The target is a hydrogenase maturation protease from Virgisporangium, and the binder is a minibinder, a small single-chain protein.

Target sequence: MSTFDSADHRPPSPDHAGRPLVAALGDTNLHDNGVGPAVLQHLAGRGLDVTLVSCDAETTASADFWRDRDLAILVEPICVQPCHPGRVHRMVMPRPGAGSLLVFAVETGDVGNGQGMSPAVAAATRRVADAIAAELTPTDPPVRGRPLPSHRQVQVAMP

Starting binder sequence: MSKYKYVVSSIMKNKGFSAVIQKLSKHLDNPYVEHIPIKEGIYVALYFESEKEAKAQLKKLRKNLPEYDFKPEKLN

Backbone model:
């Protein structure tokens, strides 16, 4: 989680039962691979009631990590061949344990050593942050801007 | 997300997200794809800002992936 120093003007909200969780994979020292942490940085400045965690893939496989979250979101870089850097895949997946996990997977191009993301991946960072903020700001009911409205009753298919 | 008014979609009978992504990867030009598992397979939605881009993508998908029944939708 990105943190302000001890002098920030707004204390962090305490973690609470059911608090939404957004986890991110990736490494800011590997160019486009930093997309996950970059999304968290964009979200941290918005005053949302959400727990933001930078972690590794092993952590995200744990049921305890996701347990009892009203909304569970994962942001991760992916390598696809041929690649289209900055393309975003929003996937509804089974959560380890019970419930759903919403995954934003961002296609990367350059994951070599170095700071900074390509323009396409940087633009995707902002789009993913906006999409996550929308998920965290429920409208009652969500009726537009989404391909699968909440009225769909789908069974999550196991791979 | 709200700026995307046009959708091209299909129910792909593949059994996993990785298989769907691999099948699509070299045929897609759009920046945003949604994947939702359903009983029949994986519902895939490709989002576009313009009708022209959506129609071009649909034509390409119907040519290259004729085994899937990609269809257009317009969001209000």
């Amino acid at each position: 989680m990105s943190t302000f120093d001890s002098a920030d003007h707004r204390p962090p909200s305490p973690d609470h039962a059911g608090r939404p969780l957004v986890a991110a994979l990736g490494d800011t020292n590997l160019h486009d691979n930093g997309v996950g942490p970059a999304v968290l940085q964009h979200l941290a400045g918005r005053g949302l009631d959400v727990t933001l965690v930078s972690c590794d893939a092993e952590t995200t496989a744990s049921a305890d990590f996701w347990r009892d979250r009203d909304l569970a979101i994962l942001v991760e870089p992916i390598c696809v061949q041929p690649c289209h850097p900055g393309r975003v895949h929003r996937m509804v997946m089974p959560r380890p344990g019970a419930g759903s996990l919403l995954v934003f997977a961002v296609e990367t191009g350059d994951v070599g050593n170095g700071q900074g993301m390509s323009p396409a991946v940087a633009a995707a960072t902002r789009r993913v942050a906006d999409a996550i903020a929308a998920e965290l700001t429920p409208t009652d009911p969500p009726v537009r801007g989404r391909p699968l409205p909440s009225h769909r009753q789908v069974q999550v298919a196991m791979p | 997300m709200s700026k995307y008014k046009y959708v091209v979609s299909s129910i792909m009978k593949n059994k996993g997200f990785s298989a769907v992504i691999q099948k699509l990867s070299k045929h897609l030009d759009n920046p945003y794809v949604e994947h939702i598992p359903i009983k029949e397979g994986i519902y895939v939605a490709l989002y576009f800002e313009s009708e022209k881009e959506a129609k071009a993508q649909l034509k390409k998908l119907r040519k290259n992936l004729p085994e899937y029944d990609f269809k257009p939708e317009k969001l209000n």

Every structure here, and every verdict on binding, comes from computation and not from an experiment.

The first step makes two substitutions in the binder, F17P/D29T. F17 sits on the first helix, where its ring rests against the target's M91 and M93. D29, in the loop after that helix, only grazes the target's H84 and R87.

The pair is predicted to be helpful, and both substitutions are carried forward. P17 still covers M91 and M93, and T29 stays at the edge of H84 and R87. Proline is nonpolar like phenylalanine, which probably lets it keep that contact. The binder also shifts slightly on the target, and the contacts do not show where the gain comes from.

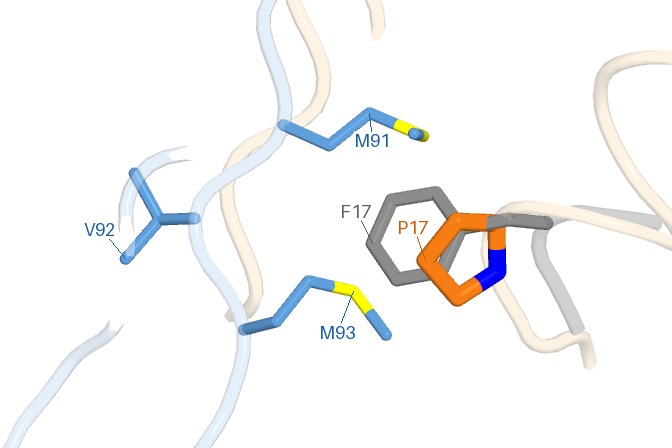
F17P on the binder's first helix, with the old side chain in gray, the new one in orange and the target's M91, V92 and M93 in blue. Dashes in these pictures mark polar contacts in a single prediction; only those that persist from model to model count as bonds in the text.

The next step is P31E, in the loop leading into the binder's second strand. P31 bonds through its backbone to the backbone of the target's V88, while its side chain makes no listed contact.

By the score, the new design is superior, and E31 joins the best design so far. The backbone bond to V88 remains, and the glutamate now hydrogen-bonds to the target's H84 and lies against it. An acidic side chain likely suits this spot because histidine can carry positive charge and arginines lie nearby.

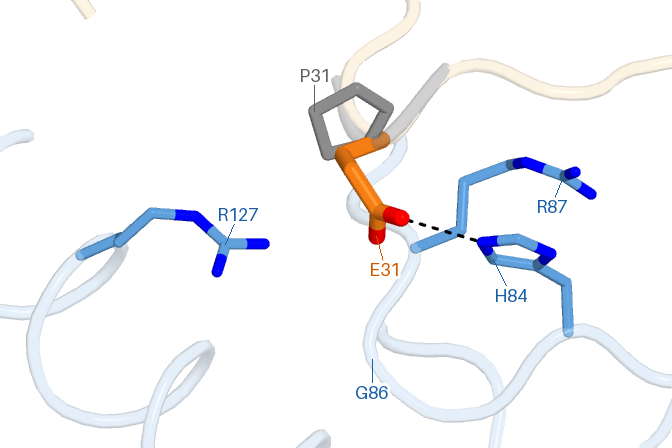
P31E in the loop before the second strand, with the target's H84, G86, R87 and R127.

The following step pairs N30P with P37E. N30 hydrogen-bonds to the target's R87 through its own backbone. P37, on the second strand, lies against the target's V92.

Predicted binding is reduced, so neither substitution is kept. P30 retains the backbone bond to R87. E37 gains a backbone pairing with V92 and leans on P94, but E31 loses its contact with H84. A charged side chain is probably a poor match for the nonpolar surface around position 37, though the step cannot separate the two changes.

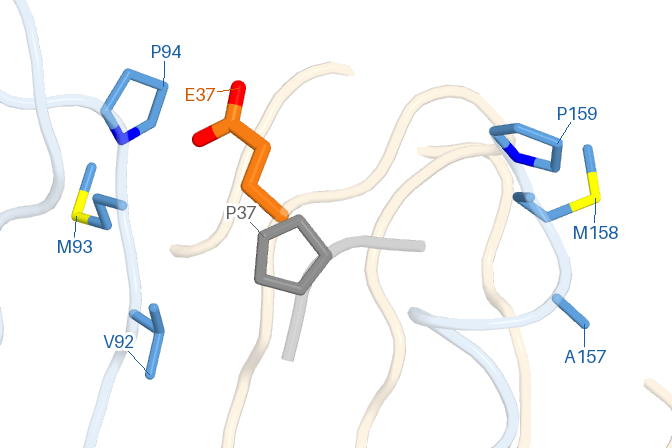
P37E on the second strand, with the target's V92, M93, P94, A157, M158 and P159.

Y32D comes next, also on the second strand. The ring of Y32 packs against the target's V88 and R90.

This substitution is predicted to be harmless, neither gaining nor losing, and the best design so far stays as it is. D32 gives up the packing and forms a salt bridge with the target's R127. One plausible reading is that the new attraction between opposite charges makes up for the lost tyrosine surface.

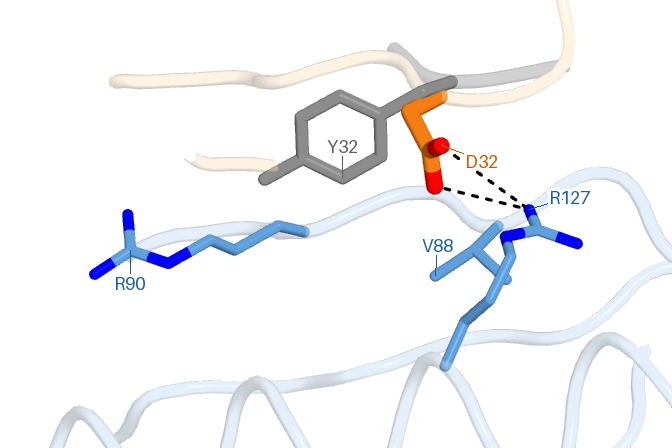
Y32D on the second strand, with the target's V88, R90 and R127.

The next step combines V7Y and N30D. V7, on the first strand, has no steady contact with the target, whereas N30 again holds R87 through its backbone.

The pair is computed to be strongly unfavorable and is dropped. Y7 merely brushes the target's L148, D30 no longer makes the bond to R87, and E31 loses H84 as well. The loss of these polar contacts may explain much of the drop, but the two substitutions are not tested apart.

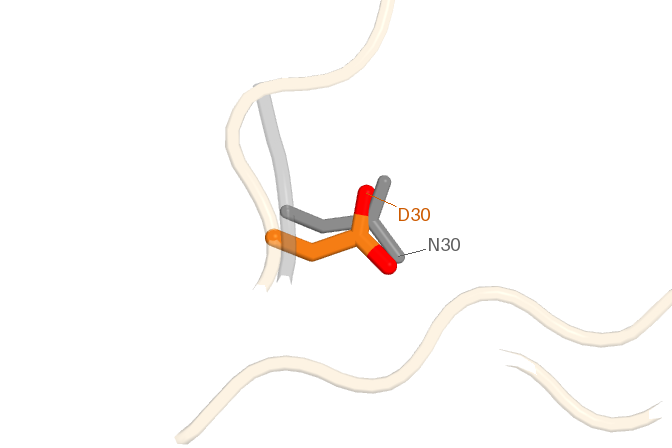
N30D in the loop before the second strand, where no target residue is close enough to be drawn.

H35F/I36R follows, in the middle of the second strand. H35 hydrogen-bonds to the target's H89, packs on H89 and M91, and pairs through its backbone with R90 and V92. I36 lightly touches V92.

By the score, this design is far inferior, and it is set aside. The model cannot place either new residue reliably. Phenylalanine cannot replace histidine's hydrogen bond, and arginine brings bulk and charge to a spot held by a nonpolar side chain; either could be to blame.

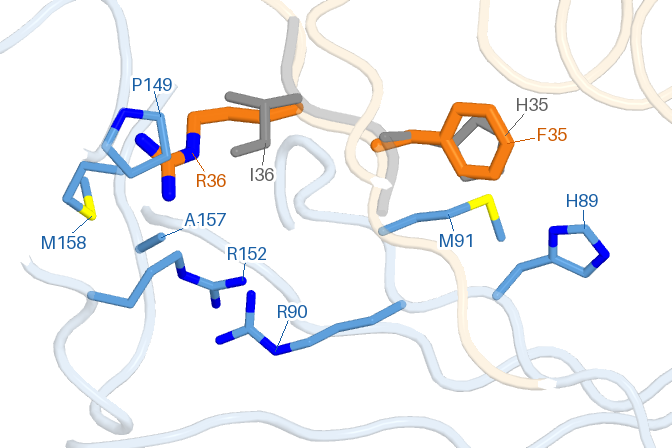
H35F and I36R on the second strand, with the target's H89, R90, M91, P149, R152, A157 and M158.

Position 37 returns in P37A/K39N. P37 packs on the target's V92, and K39, in the loop beyond the strand, has no steady contact.

Predicted binding is improved, and A37 and N39 both enter the best design so far. A37 pairs through its backbone with V92 and A157 and rests on M93, while N39 skims A157 and M158. Elsewhere, the side chains of Q22 and Y43 now hydrogen-bond to the backbones of the target's Q81 and H151. Alanine lacks proline's ring, which probably frees the backbone to pair, and it stays nonpolar beside M93. The share due to N39 is unknown.

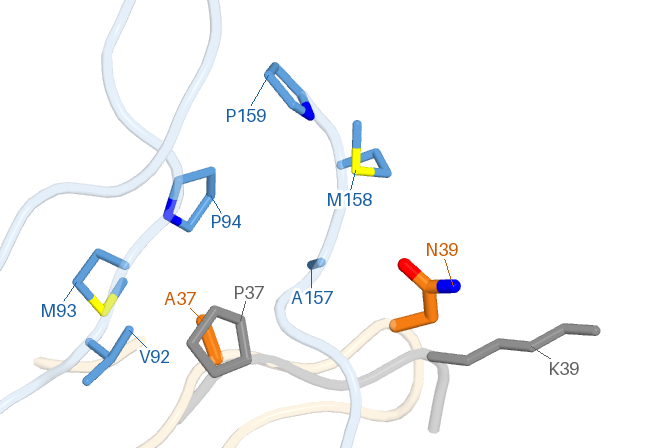
P37A and K39N at the end of the second strand and just beyond, with the target's V92, M93, P94, A157, M158 and P159.

The next step is K26E/P72A. K26, on the first helix, lies against the target's P82; P72, on the fourth strand, makes no steady contact.

Predicted binding is essentially unchanged, and neither substitution is kept. E26 still lies against P82, and A72 touches nothing. Because P82 carries no charge, reversing the charge beside it probably matters little.

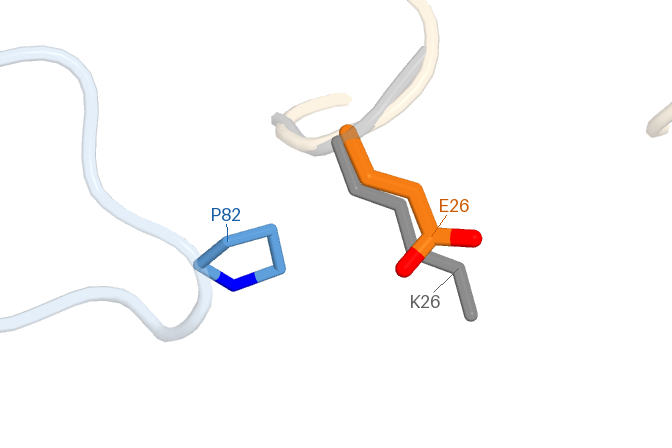
K26E on the first helix, with the target's P82.

Y43N/E73M moves to the binder's third and fourth strands. Y43 packs on the target's H151 and hydrogen-bonds to its backbone, and E73 hydrogen-bonds to S150.

The pair is computed to be unfavorable and is not adopted. Neither N43 nor M73 holds a steady contact, and E34 also loses a salt bridge with the target's R152. Asparagine has no aromatic ring to lay on H151, and methionine is a poor hydrogen-bonding partner for S150, so either change could contribute.

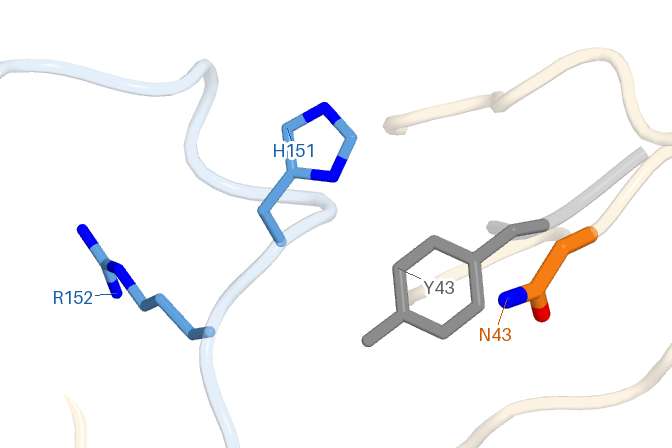
Y43N on the third strand, with the target's H151 and R152.

Next comes A45K/E73V. A45, on the third strand, touches nothing steadily, and E73 has its hydrogen bond to S150.

This design is inferior by the score, and the best design so far stands. K45 and V73 both lack steady contacts. Valine cannot form the side-chain hydrogen bond that glutamate made, which may account for part of the loss, but an effect of the added lysine is not ruled out.

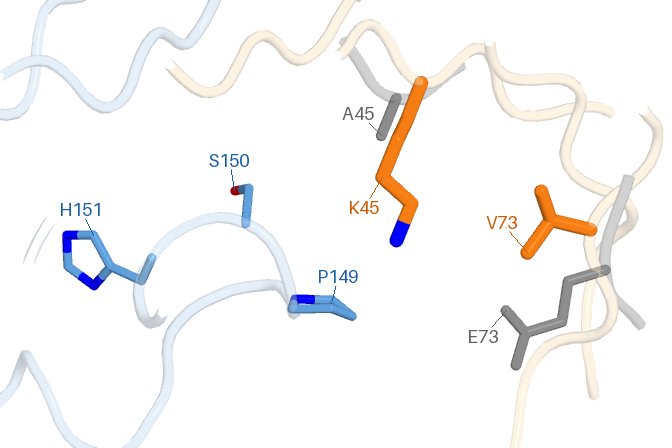
A45K and E73V on the third and fourth strands, with the target's P149, S150 and H151.

K26E is now tried alone, again replacing the lysine that lies against P82.

It is predicted to be harmless, though with no gain to carry forward. E26 keeps the contact with P82, while Y43 loses its hydrogen bond to the backbone of H151. The result agrees with the idea that an uncharged neighbor is indifferent to the sign of the charge here.

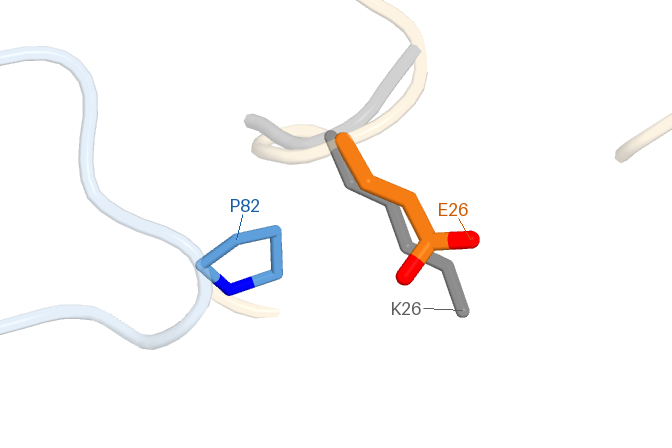
K26E as a single substitution, with the target's P82.

The next step joins K26E to S2G. S2, in the loop at the start of the chain, has no steady contact with the target.

Predicted binding again holds level, and the pair is left out. G2 touches nothing, and E26 stays on P82. Several polar contacts elsewhere disappear, including that of E34 with R152, without a visible cost.

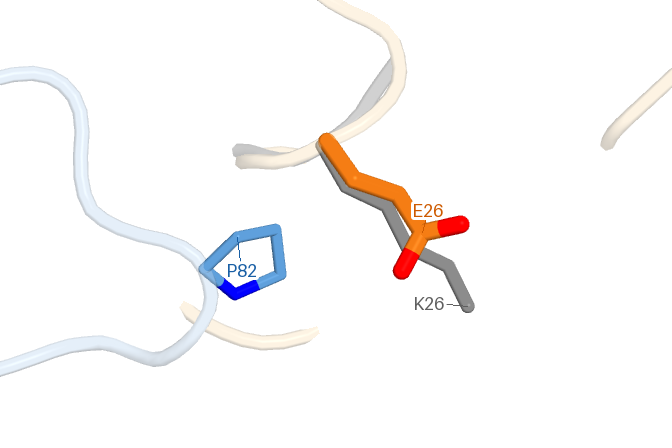
K26E, made together with S2G, with the target's P82.

E31P/E73V follows. E31 bonds to H84 through its side chain and to V88 through its backbone; E73 bonds to S150.

The pair is computed to be very unfavorable, and E31 and E73 remain. P31 keeps the backbone pairing with V88 but loses H84, and V73 rests on the target's P149 instead of bonding to S150. Both substitutions remove an acidic, hydrogen-bonding side chain, which probably hurts, although their shares cannot be divided.

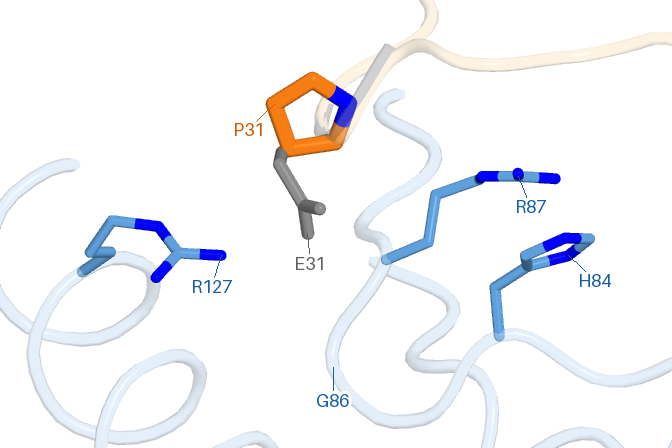
E31P in the loop before the second strand, with the target's H84, G86, R87 and R127.

A45S is tested alone, at a third-strand position with no steady contact.

The substitution makes no real difference to predicted binding and is not carried forward. S45 also touches nothing. This small change away from the target likely has little to act on, even though a few contacts elsewhere rearrange.

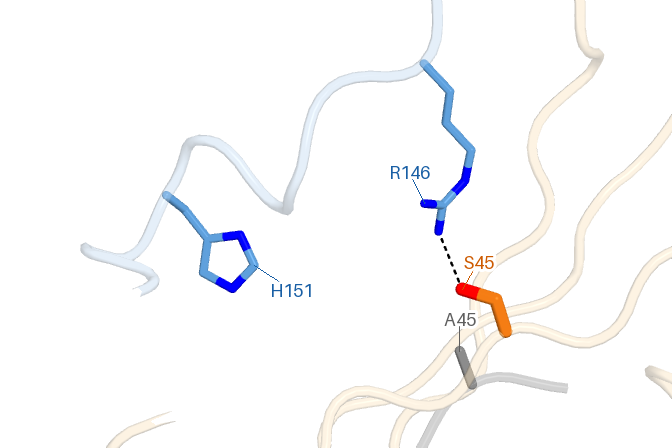
A45S on the third strand, with the target's R146 and H151.

I21M/H35A changes two neighbors in the interface. I21, on the first helix, packs on the target's I78, H89 and M91. H35 bonds to H89 and packs on H89 and M91.

Predicted binding is greatly reduced, and both original residues stay. M21 reaches only H89, and A35 keeps just its backbone pairing with R90 and V92. Alanine is too small and nonpolar to replace what histidine's side chain did, a likely cause, but I21M may add to the harm.

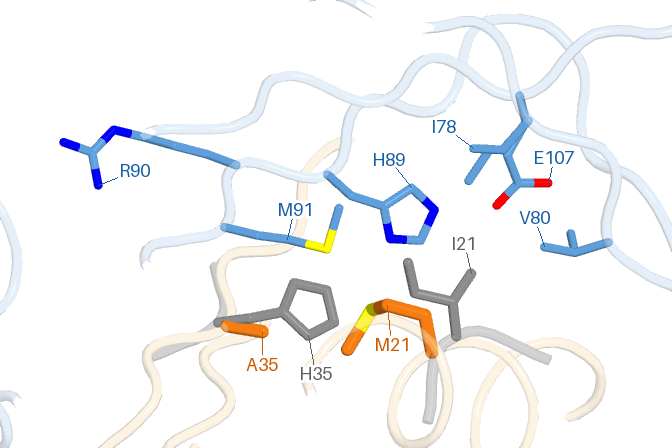
I21M and H35A, with the target's I78, V80, H89, R90, M91 and E107.

N64K lies on the second helix, where N64 has no steady contact with the target.

It is predicted to be harmless, with no improvement to keep. K64 makes no contact either, so its added charge probably sits too far from the target to matter.

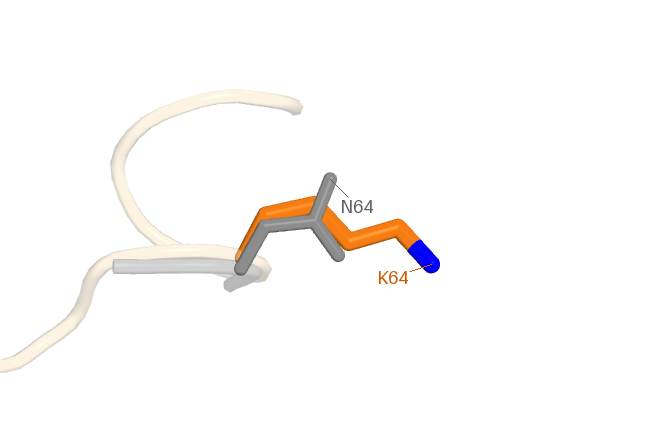
N64K on the second helix, where no target residue is close enough to be drawn.

N30Q/A37V revisits two interface positions. N30 bonds to R87 through its backbone, and A37 pairs with V92 and A157 while packing on M93.

By the score, the new design is on a par with the old, which is retained. Q30 and V37 keep those backbone bonds, and V37 also covers P94. Valine, like alanine, is nonpolar, which probably explains why it is tolerated.

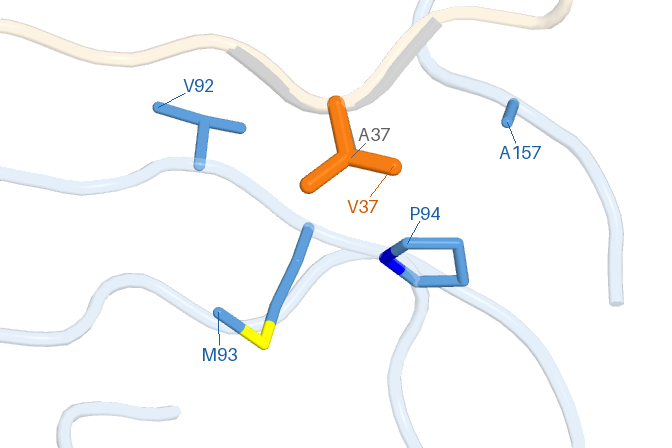
A37V on the second strand, with the target's V92, M93, P94 and A157.

Y32L returns to the tyrosine that packs on V88 and R90.

Predicted binding is about the same, and Y32 stays. L32 keeps V88 but lets go of R90. Leucine's nonpolar surface is probably enough to hold on to V88.

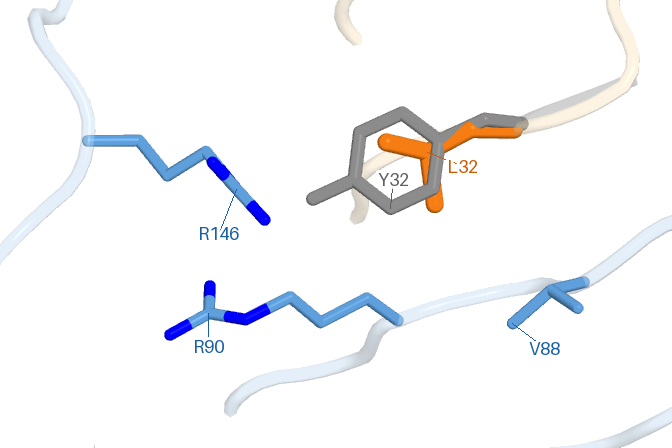
Y32L on the second strand, with the target's V88, R90 and R146.

K55E/P72A changes the second helix and the fourth strand, at two positions without steady contacts.

The pair is predicted to be harmless but brings no gain, so it is not adopted. E55 and A72 touch nothing. E73 loses its hydrogen bond to S150 here, yet the prediction barely moves.

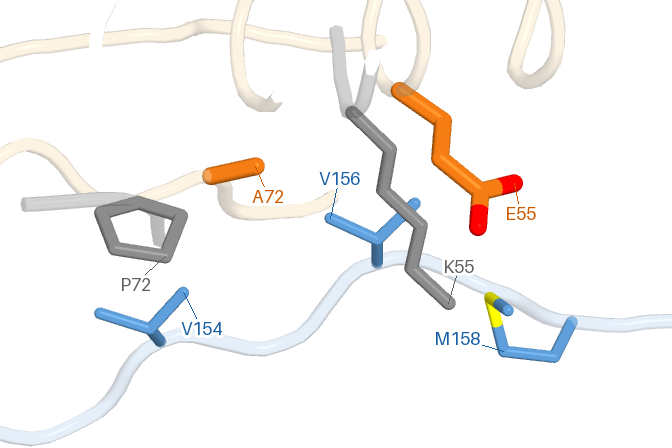
K55E and P72A, with the target's V154, V156 and M158.

The overall best is therefore the design carrying F17P, D29T, P31E, P37A and K39N, which is predicted to bind far better than the starting one.

Final binder sequence: MSKYKYVVSSIMKNKGPSAVIQKLSKHLTNEYVEHIAINEGIYVALYFESEKEAKAQLKKLRKNLPEYDFKPEKLN

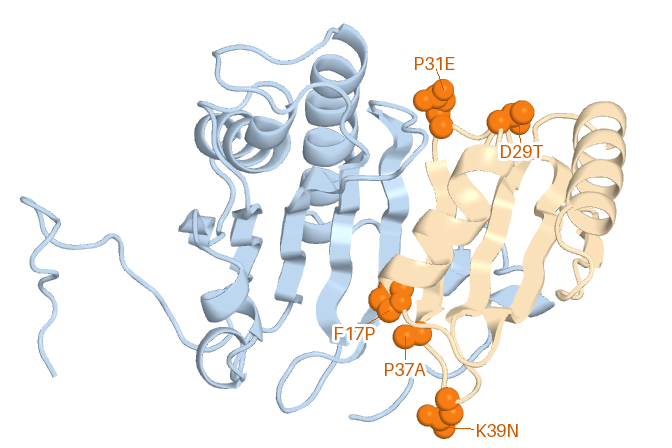
The whole final complex, with the target in pale blue, the binder in pale orange and the side chains that differ from the start as orange spheres.

The predictions favor a binder whose second strand pairs, backbone to backbone, with the target's V88, R90 and V92. Along it, position 35 favors histidine, which both bonds to H89 and packs beside M91; its two replacements fare very badly, though each arrives with a partner. Position 37 favors a small nonpolar side chain such as alanine or valine, and glutamate there is best avoided. Position 36 probably wants a nonpolar residue too, and I21 on the first helix is worth keeping, but neither is tested alone.

At position 31, the clearest advice is an acidic side chain facing H84: glutamate helps when introduced by itself, and going back to proline coincides with a large loss. Y43 against H151 and E73 near S150 look worth keeping, with less certainty, since the E73 contact can vanish at no predicted cost. Proline at 17 belongs to a helpful pair, so its own value remains open.

Other places are forgiving. Position 32 accepts tyrosine, aspartate or leucine, and position 26 accepts either charge beside P82. At position 30, glutamine is tolerated, whereas aspartate and proline appear only in losing pairs. Changes at positions without steady contacts, such as 64, mostly leave the prediction where it was, so effort is better spent where the binder meets the target.